A surface that mixes oily and charged side chains poses a chemical problem: a binder must cover the nonpolar groups without stranding the polar ones away from water. Here that surface is a largely helical patch on small ribosomal subunit protein bS16 from Wigglesworthia glossinidia brevipalpis, and the binder is an antibody Fv. However plausible they seem, all structures and binding effects here are computed, not measured.

Target sequence: MVIIRLSRKGSKNKPFYQIVASDNRKPRDGKFIEKLGFFNPISIEKSKKIFIKTDRINLWMSKGAKLSDRVKNLLHKYKK

Starting design: VH: EVQLVQSGAEVKKPGESLKISCKGSGYTFTDYFIGWVRQMPGKGLEWMGDILPKFDVKTYSEKFKVQVTISADKSISTAYLQWSSLKASDTAMYYCARMDYKRNGDSILAFNYWGQGTLVTVSS VL: DIVMTQTPLSLSVTPGQPASISCRSSQSLLLFFGNTFLHWYLQKPGQSPQLLIYKVSNRASGVPDRFSGSGSGTDFTLKISRVEAEDVGVYYCSQTYFASLTFGQGTKVEIK

Binder residues are marked VH or VL, and numbering runs sequentially along each chain.

What happens when VL Phe98, in CDR-L3, is changed to Gly? Predicted affinity falls relative to the starting design. The ring only grazes target Met61 and Ser62, and the mutant cannot be placed reliably. Such light contact explains little, though glycine may also loosen the loop.

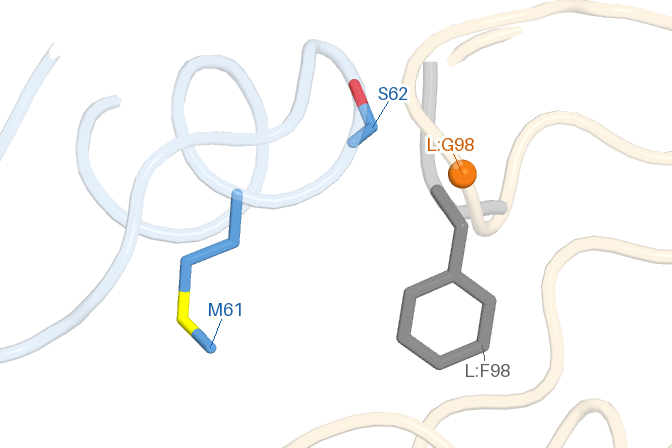
VL Phe98 to Gly beside target Met61 and Ser62, with the old side chain gray, the new one orange and target residues blue. In every panel, a dashed line is a polar contact in that particular model; the text counts only contacts that most of the models share.

How does VH Met99 to Val, in CDR-H3, fare? It is predicted to be deleterious. Methionine just reaches target Leu59 and Lys63, while the position of valine is uncertain. A shorter, branched side chain may fit this space less well than a flexible one.

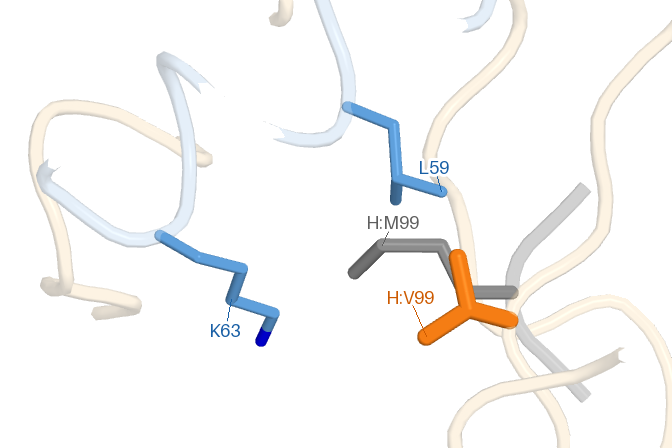
VH Met99 to Val, with target Leu59 and Lys63.

What comes of combining VH Ser107 to Asp, VH Leu109 to Gln and VL Ala99 to Val? Together they are expected to hurt. In the original CDR-H3, the serine touches target Asp55 and hydrogen-bonds to Asn58, and the leucine rests on target Asn58 and Leu59. The CDR-L3 alanine touches target Lys63 and shares a backbone hydrogen bond with Ser62. No dependable arrangement emerges for the mutant. Repulsion from target Asp55 and lost nonpolar contact are both plausible, but neither is isolated.

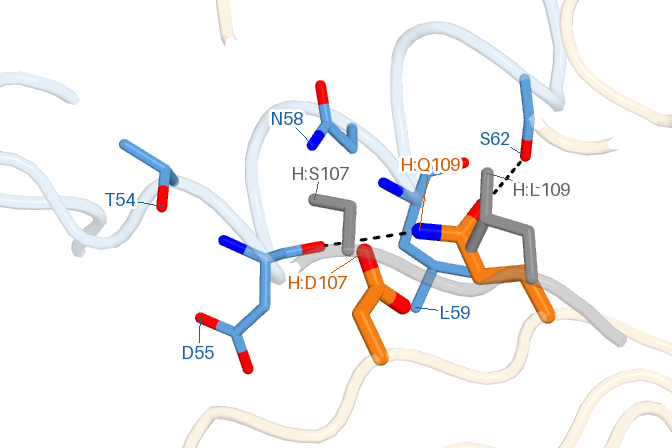
VH Leu109 to Gln and VH Ser107 to Asp, with target Asp55, Asn58 and Leu59.

And VH Thr59 to Gln, with VL Tyr97 to Ser and VL Ala99 to His? Predicted affinity is lower. The CDR-H2 threonine and CDR-L3 tyrosine only brush target Lys63 and Ser62, respectively, whereas the alanine engages both. The new contacts are unresolved, so the loss cannot be traced to one replacement.

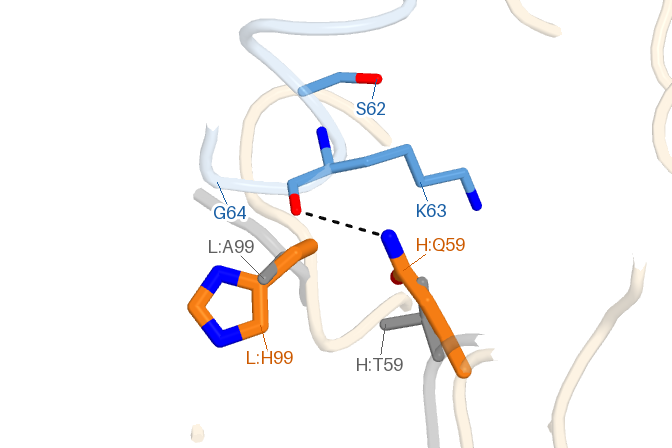
VL Ala99 to His and VH Thr59 to Gln, with target Ser62, Lys63 and Gly64.

What is the effect of adding hydroxyls through VH Phe55 to Tyr, VL Phe37 to Tyr and VL Ala99 to Ser? The set is predicted to diminish binding. VH Phe55, in CDR-H2, lies against target Ile33, Glu34 and Trp60, and VL Phe37, in CDR-L1, against target Asn58. Burying a hydroxyl without a partner could be costly at any of the three positions, although the mutant's geometry is too uncertain to tell.

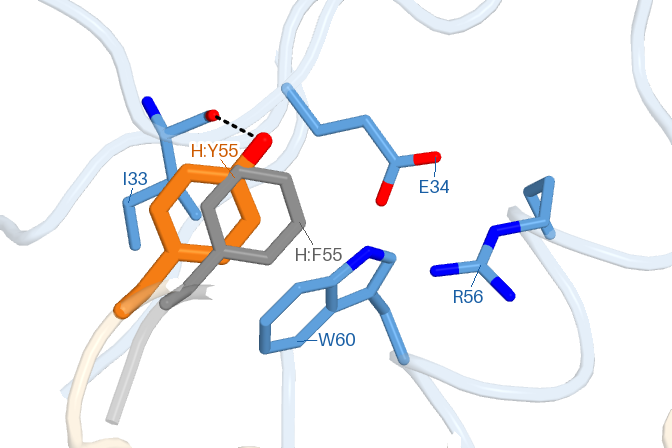
VH Phe55 to Tyr, with target Ile33, Glu34, Arg56 and Trp60.

How does CDR-H2 respond to VH Leu52 to Asp? Predicted affinity falls sharply. Leucine leans on target Trp60, and the mutant has no well-defined placement. A likely reason is the cost of pulling a carboxylate out of water to sit beside an aromatic ring.

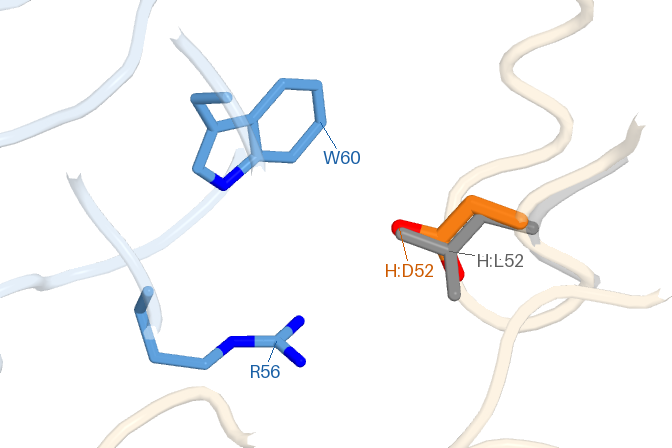
VH Leu52 to Asp, laid onto the earlier design's pose, with target Arg56 and Trp60.

What about an aromatic replacement, VH Met99 to Tyr? It is expected to hurt. Methionine's faint contacts with target Leu59 and Lys63 give way to an unresolved interface. Since both valine and tyrosine fare worse, a slender, flexible shape may matter more here than size.

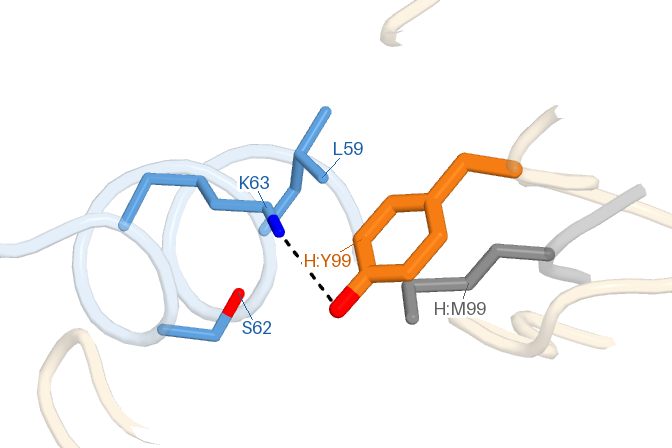
VH Met99 to Tyr, with target Leu59, Ser62 and Lys63.

What does VH Ser107 to Gln do? This replacement is predicted to be deleterious. Serine fits against target Asp55 while hydrogen-bonding to Asn58. Glutamine, whose contacts remain unclear, is also polar but may be too long to reproduce that geometry.

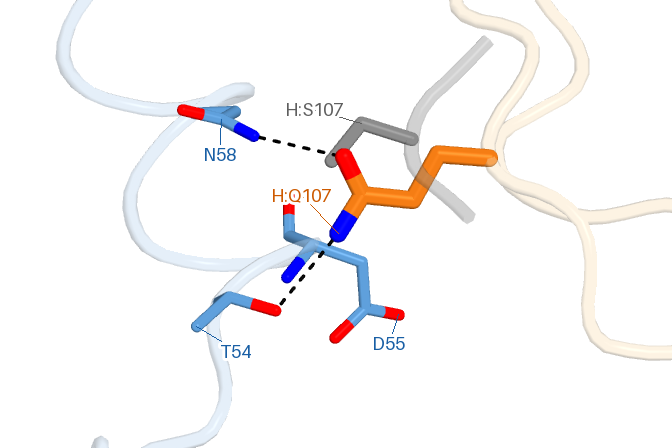
VH Ser107 to Gln, with target Thr54, Asp55 and Asn58.

How does VH Phe33 to Val, in CDR-H1, compare? Predicted affinity rises, and this mutant becomes the best design so far. Phenylalanine presses on target Leu59 and Lys63, whereas valine merely skims Leu59, and VH Leu52 loses its contact with target Trp60. These losses do not explain the gain, though the ring may have been crowding the helix.

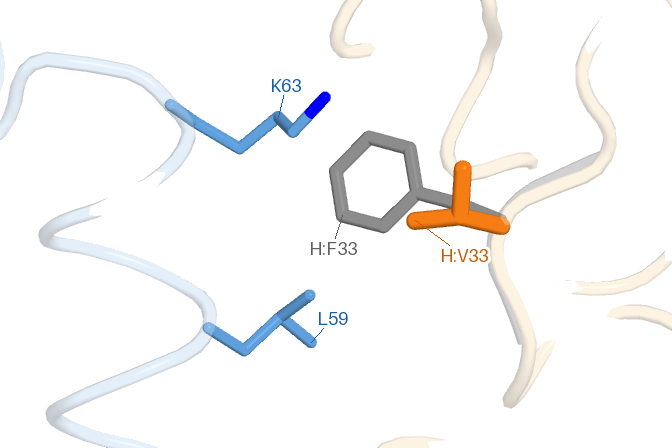
VH Phe33 to Val, with target Leu59 and Lys63.

With VH Val33 carried forward, what follows from VH Leu109 to Asp? Predicted affinity is far lower. Leucine covers target Asn58 and Leu59, and no reliable binding mode is found with aspartate. A charge probably suits the nonpolar surface of target Leu59 poorly.

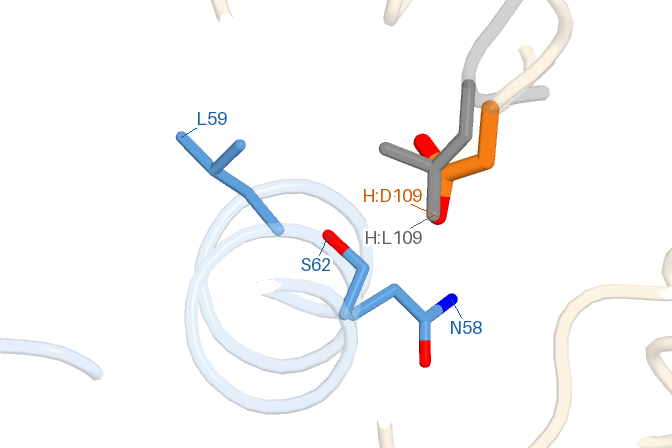
VH Leu109 to Asp, with target Asn58, Leu59 and Ser62.

What does enlarging a ring, VL Phe98 to Trp, bring? It is predicted to be about neutral and is not kept. Phenylalanine grazes target Met61 and Ser62, and tryptophan grazes only Ser62. The extra ring area apparently finds nothing more to cover.

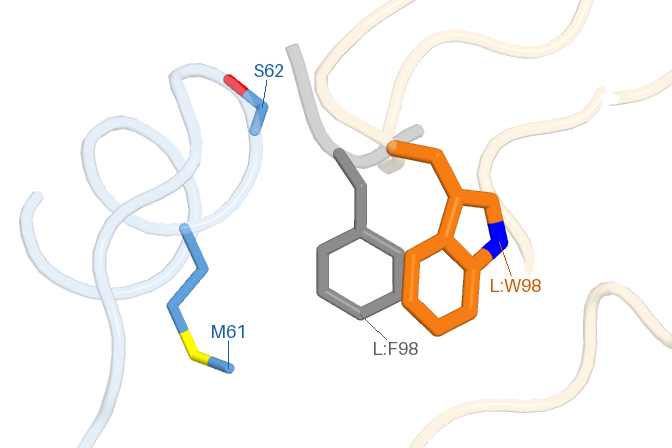
VL Phe98 to Trp, with target Met61 and Ser62.

How does VH Lys102 to Tyr, in CDR-H3, turn out? It is predicted to diminish binding. Lysine lies against target Asp55, while tyrosine cannot be positioned with confidence. Removing a positive charge beside that carboxylate is a reasonable explanation.

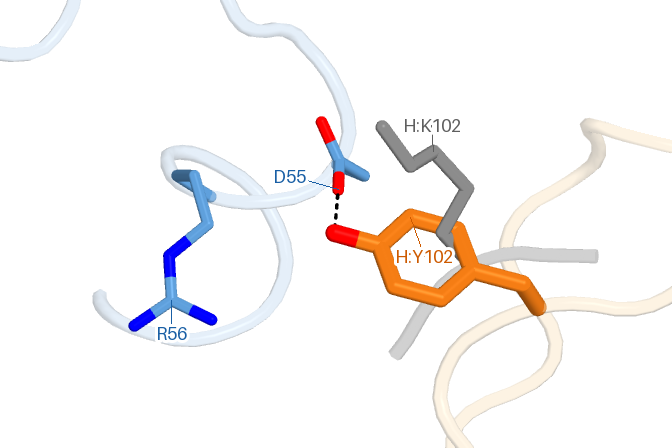
VH Lys102 to Tyr, with target Asp55 and Arg56.

What happens with VL Leu31 to Phe, VL Phe98 to Leu and VL Ala99 to Arg together? The combination is predicted to boost binding, and all three pass into the best design so far. In CDR-L1, VL Leu31 has no steady contact, but phenylalanine reaches target Asn58, Met61 and Ser62. VL Leu98 settles against target Met61, which the old ring only brushed. VL Arg99 keeps the backbone bond to target Ser62, adds a hydrogen bond to the backbone of Lys63, and lies along Lys63 and Gly64.

Elsewhere, VH Asp31 gains a backbone hydrogen bond to target Arg56, and VH Leu52 and VL Phe32 regain contact with target Trp60 and Met61, respectively, while VH Ser107 loses its packing against target Asn58. Fuller coverage of the helix end may account for the gain, but no single replacement can take the credit.

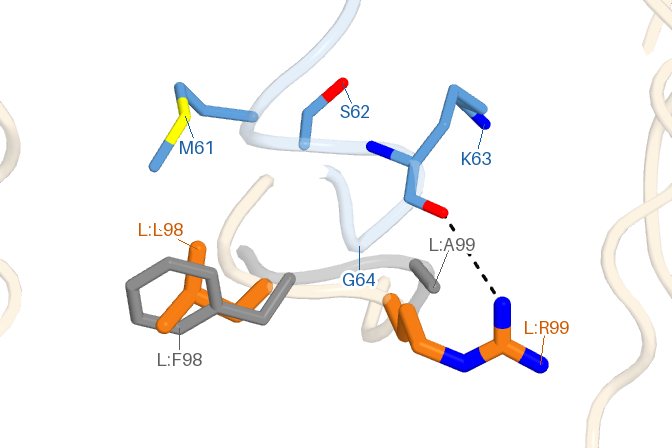
VL Ala99 to Arg and VL Phe98 to Leu, with target Met61, Ser62, Lys63 and Gly64.

On this background, what does VH Leu109 to Trp do? It is predicted to be strongly deleterious. Leucine's fit against target Asn58 and Leu59 has no clear counterpart in the mutant. Tryptophan is also largely nonpolar, so its bulk is the likelier problem.

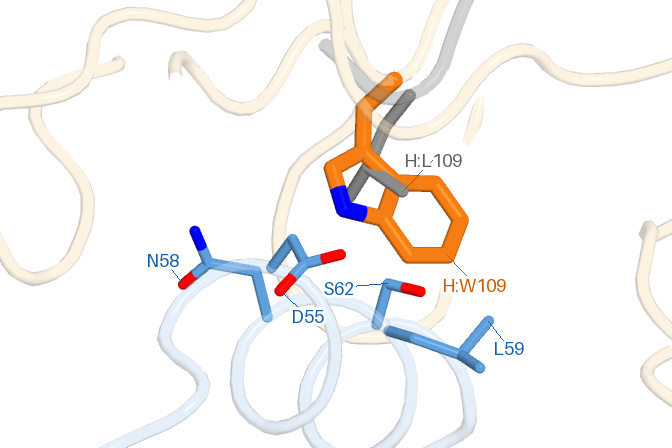
VH Leu109 to Trp, with target Asp55, Asn58, Leu59 and Ser62.

And VL Thr96 to His, in CDR-L3? Predicted affinity is higher, making this the best design so far. Threonine scarcely reaches target Ser62, whereas histidine sits against it, perhaps because its polar ring spans the gap. VH Val57 gains contact with target Lys63, and VL Phe32 with target Leu67. In exchange, the VH Asp31 hydrogen bond, the VH Leu52 contact and a salt bridge from VH Lys102 to target Asp55 are lost.

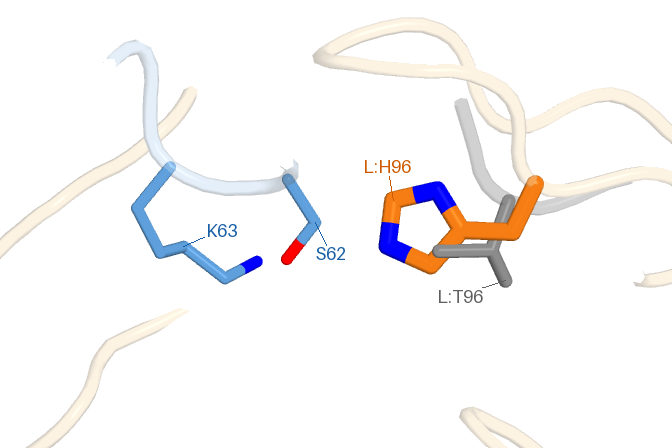
VL Thr96 to His, with target Ser62 and Lys63.

With VL His96 in place, how does VH Leu109 to Val fare? It is expected to hurt greatly. Leucine rests on target Asn58 and Leu59, but valine only skims Asn58 and Ser62. A new hydrogen bond from VH Thr59 to target Lys63 does not compensate. Taken with aspartate and tryptophan, this suggests that the position needs leucine's size as well as its nonpolar character.

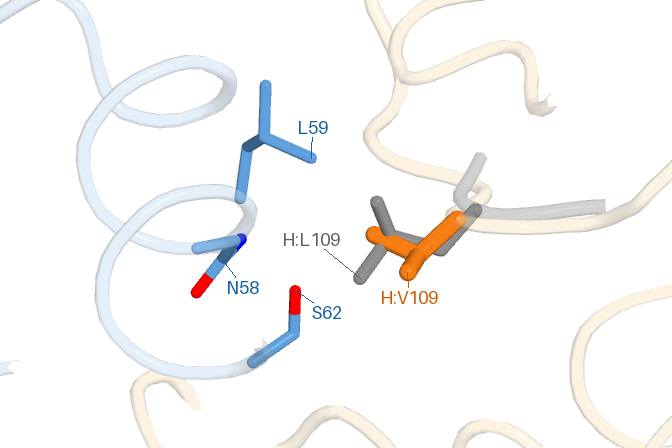
VH Leu109 to Val, with target Asn58, Leu59 and Ser62.

The best design overall carries VH Phe33 to Val, VL Leu31 to Phe, VL Thr96 to His, VL Phe98 to Leu and VL Ala99 to Arg. Its predicted affinity is far higher than that of the start, and its interface is modelled with moderate confidence.

Final design: VH: EVQLVQSGAEVKKPGESLKISCKGSGYTFTDYVIGWVRQMPGKGLEWMGDILPKFDVKTYSEKFKVQVTISADKSISTAYLQWSSLKASDTAMYYCARMDYKRNGDSILAFNYWGQGTLVTVSS VL: DIVMTQTPLSLSVTPGQPASISCRSSQSLLFFFGNTFLHWYLQKPGQSPQLLIYKVSNRASGVPDRFSGSGSGTDFTLKISRVEAEDVGVYYCSQHYLRSLTFGQGTKVEIK

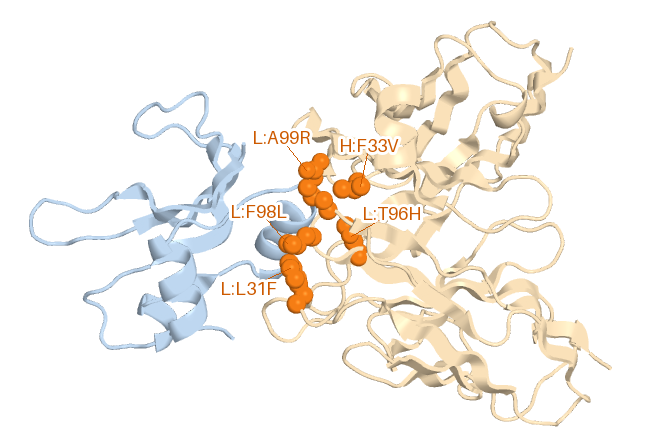
The whole final complex, with the target pale blue, the binder pale orange and side chains that differ from the start as orange spheres.

The predictions favor a binder that closely covers the target helix from Thr54 to Lys63. In CDR-H3, that means leucine at VH 109 over target Asn58 and Leu59, a small hydrogen-bonding residue at VH 107, a positive charge at VH 102 near target Asp55, and VH Tyr101 across target Asp55, Arg56 and Leu59. In CDR-H2, nonpolar VH Phe55 and VH Val57 cover target Trp60, while VH Asp50 forms a salt bridge with target Lys63.

The favored CDR-L1 has aromatic rings at VL 31, 32, 33 and 37, spread over target Asn58, Met61 and neighboring nonpolar residues. VL His96 meets target Ser62, and VL Arg99, supported only as part of a combination, covers target Lys63 and Gly64. The predictions argue against aspartate at VH 52 or 109, a smaller or much larger residue at VH 109, longer side chains at VH 107, valine or tyrosine at VH 99, and glycine at VL 98. At VH 33 they prefer compact valine to phenylalanine, even though it touches less of the target.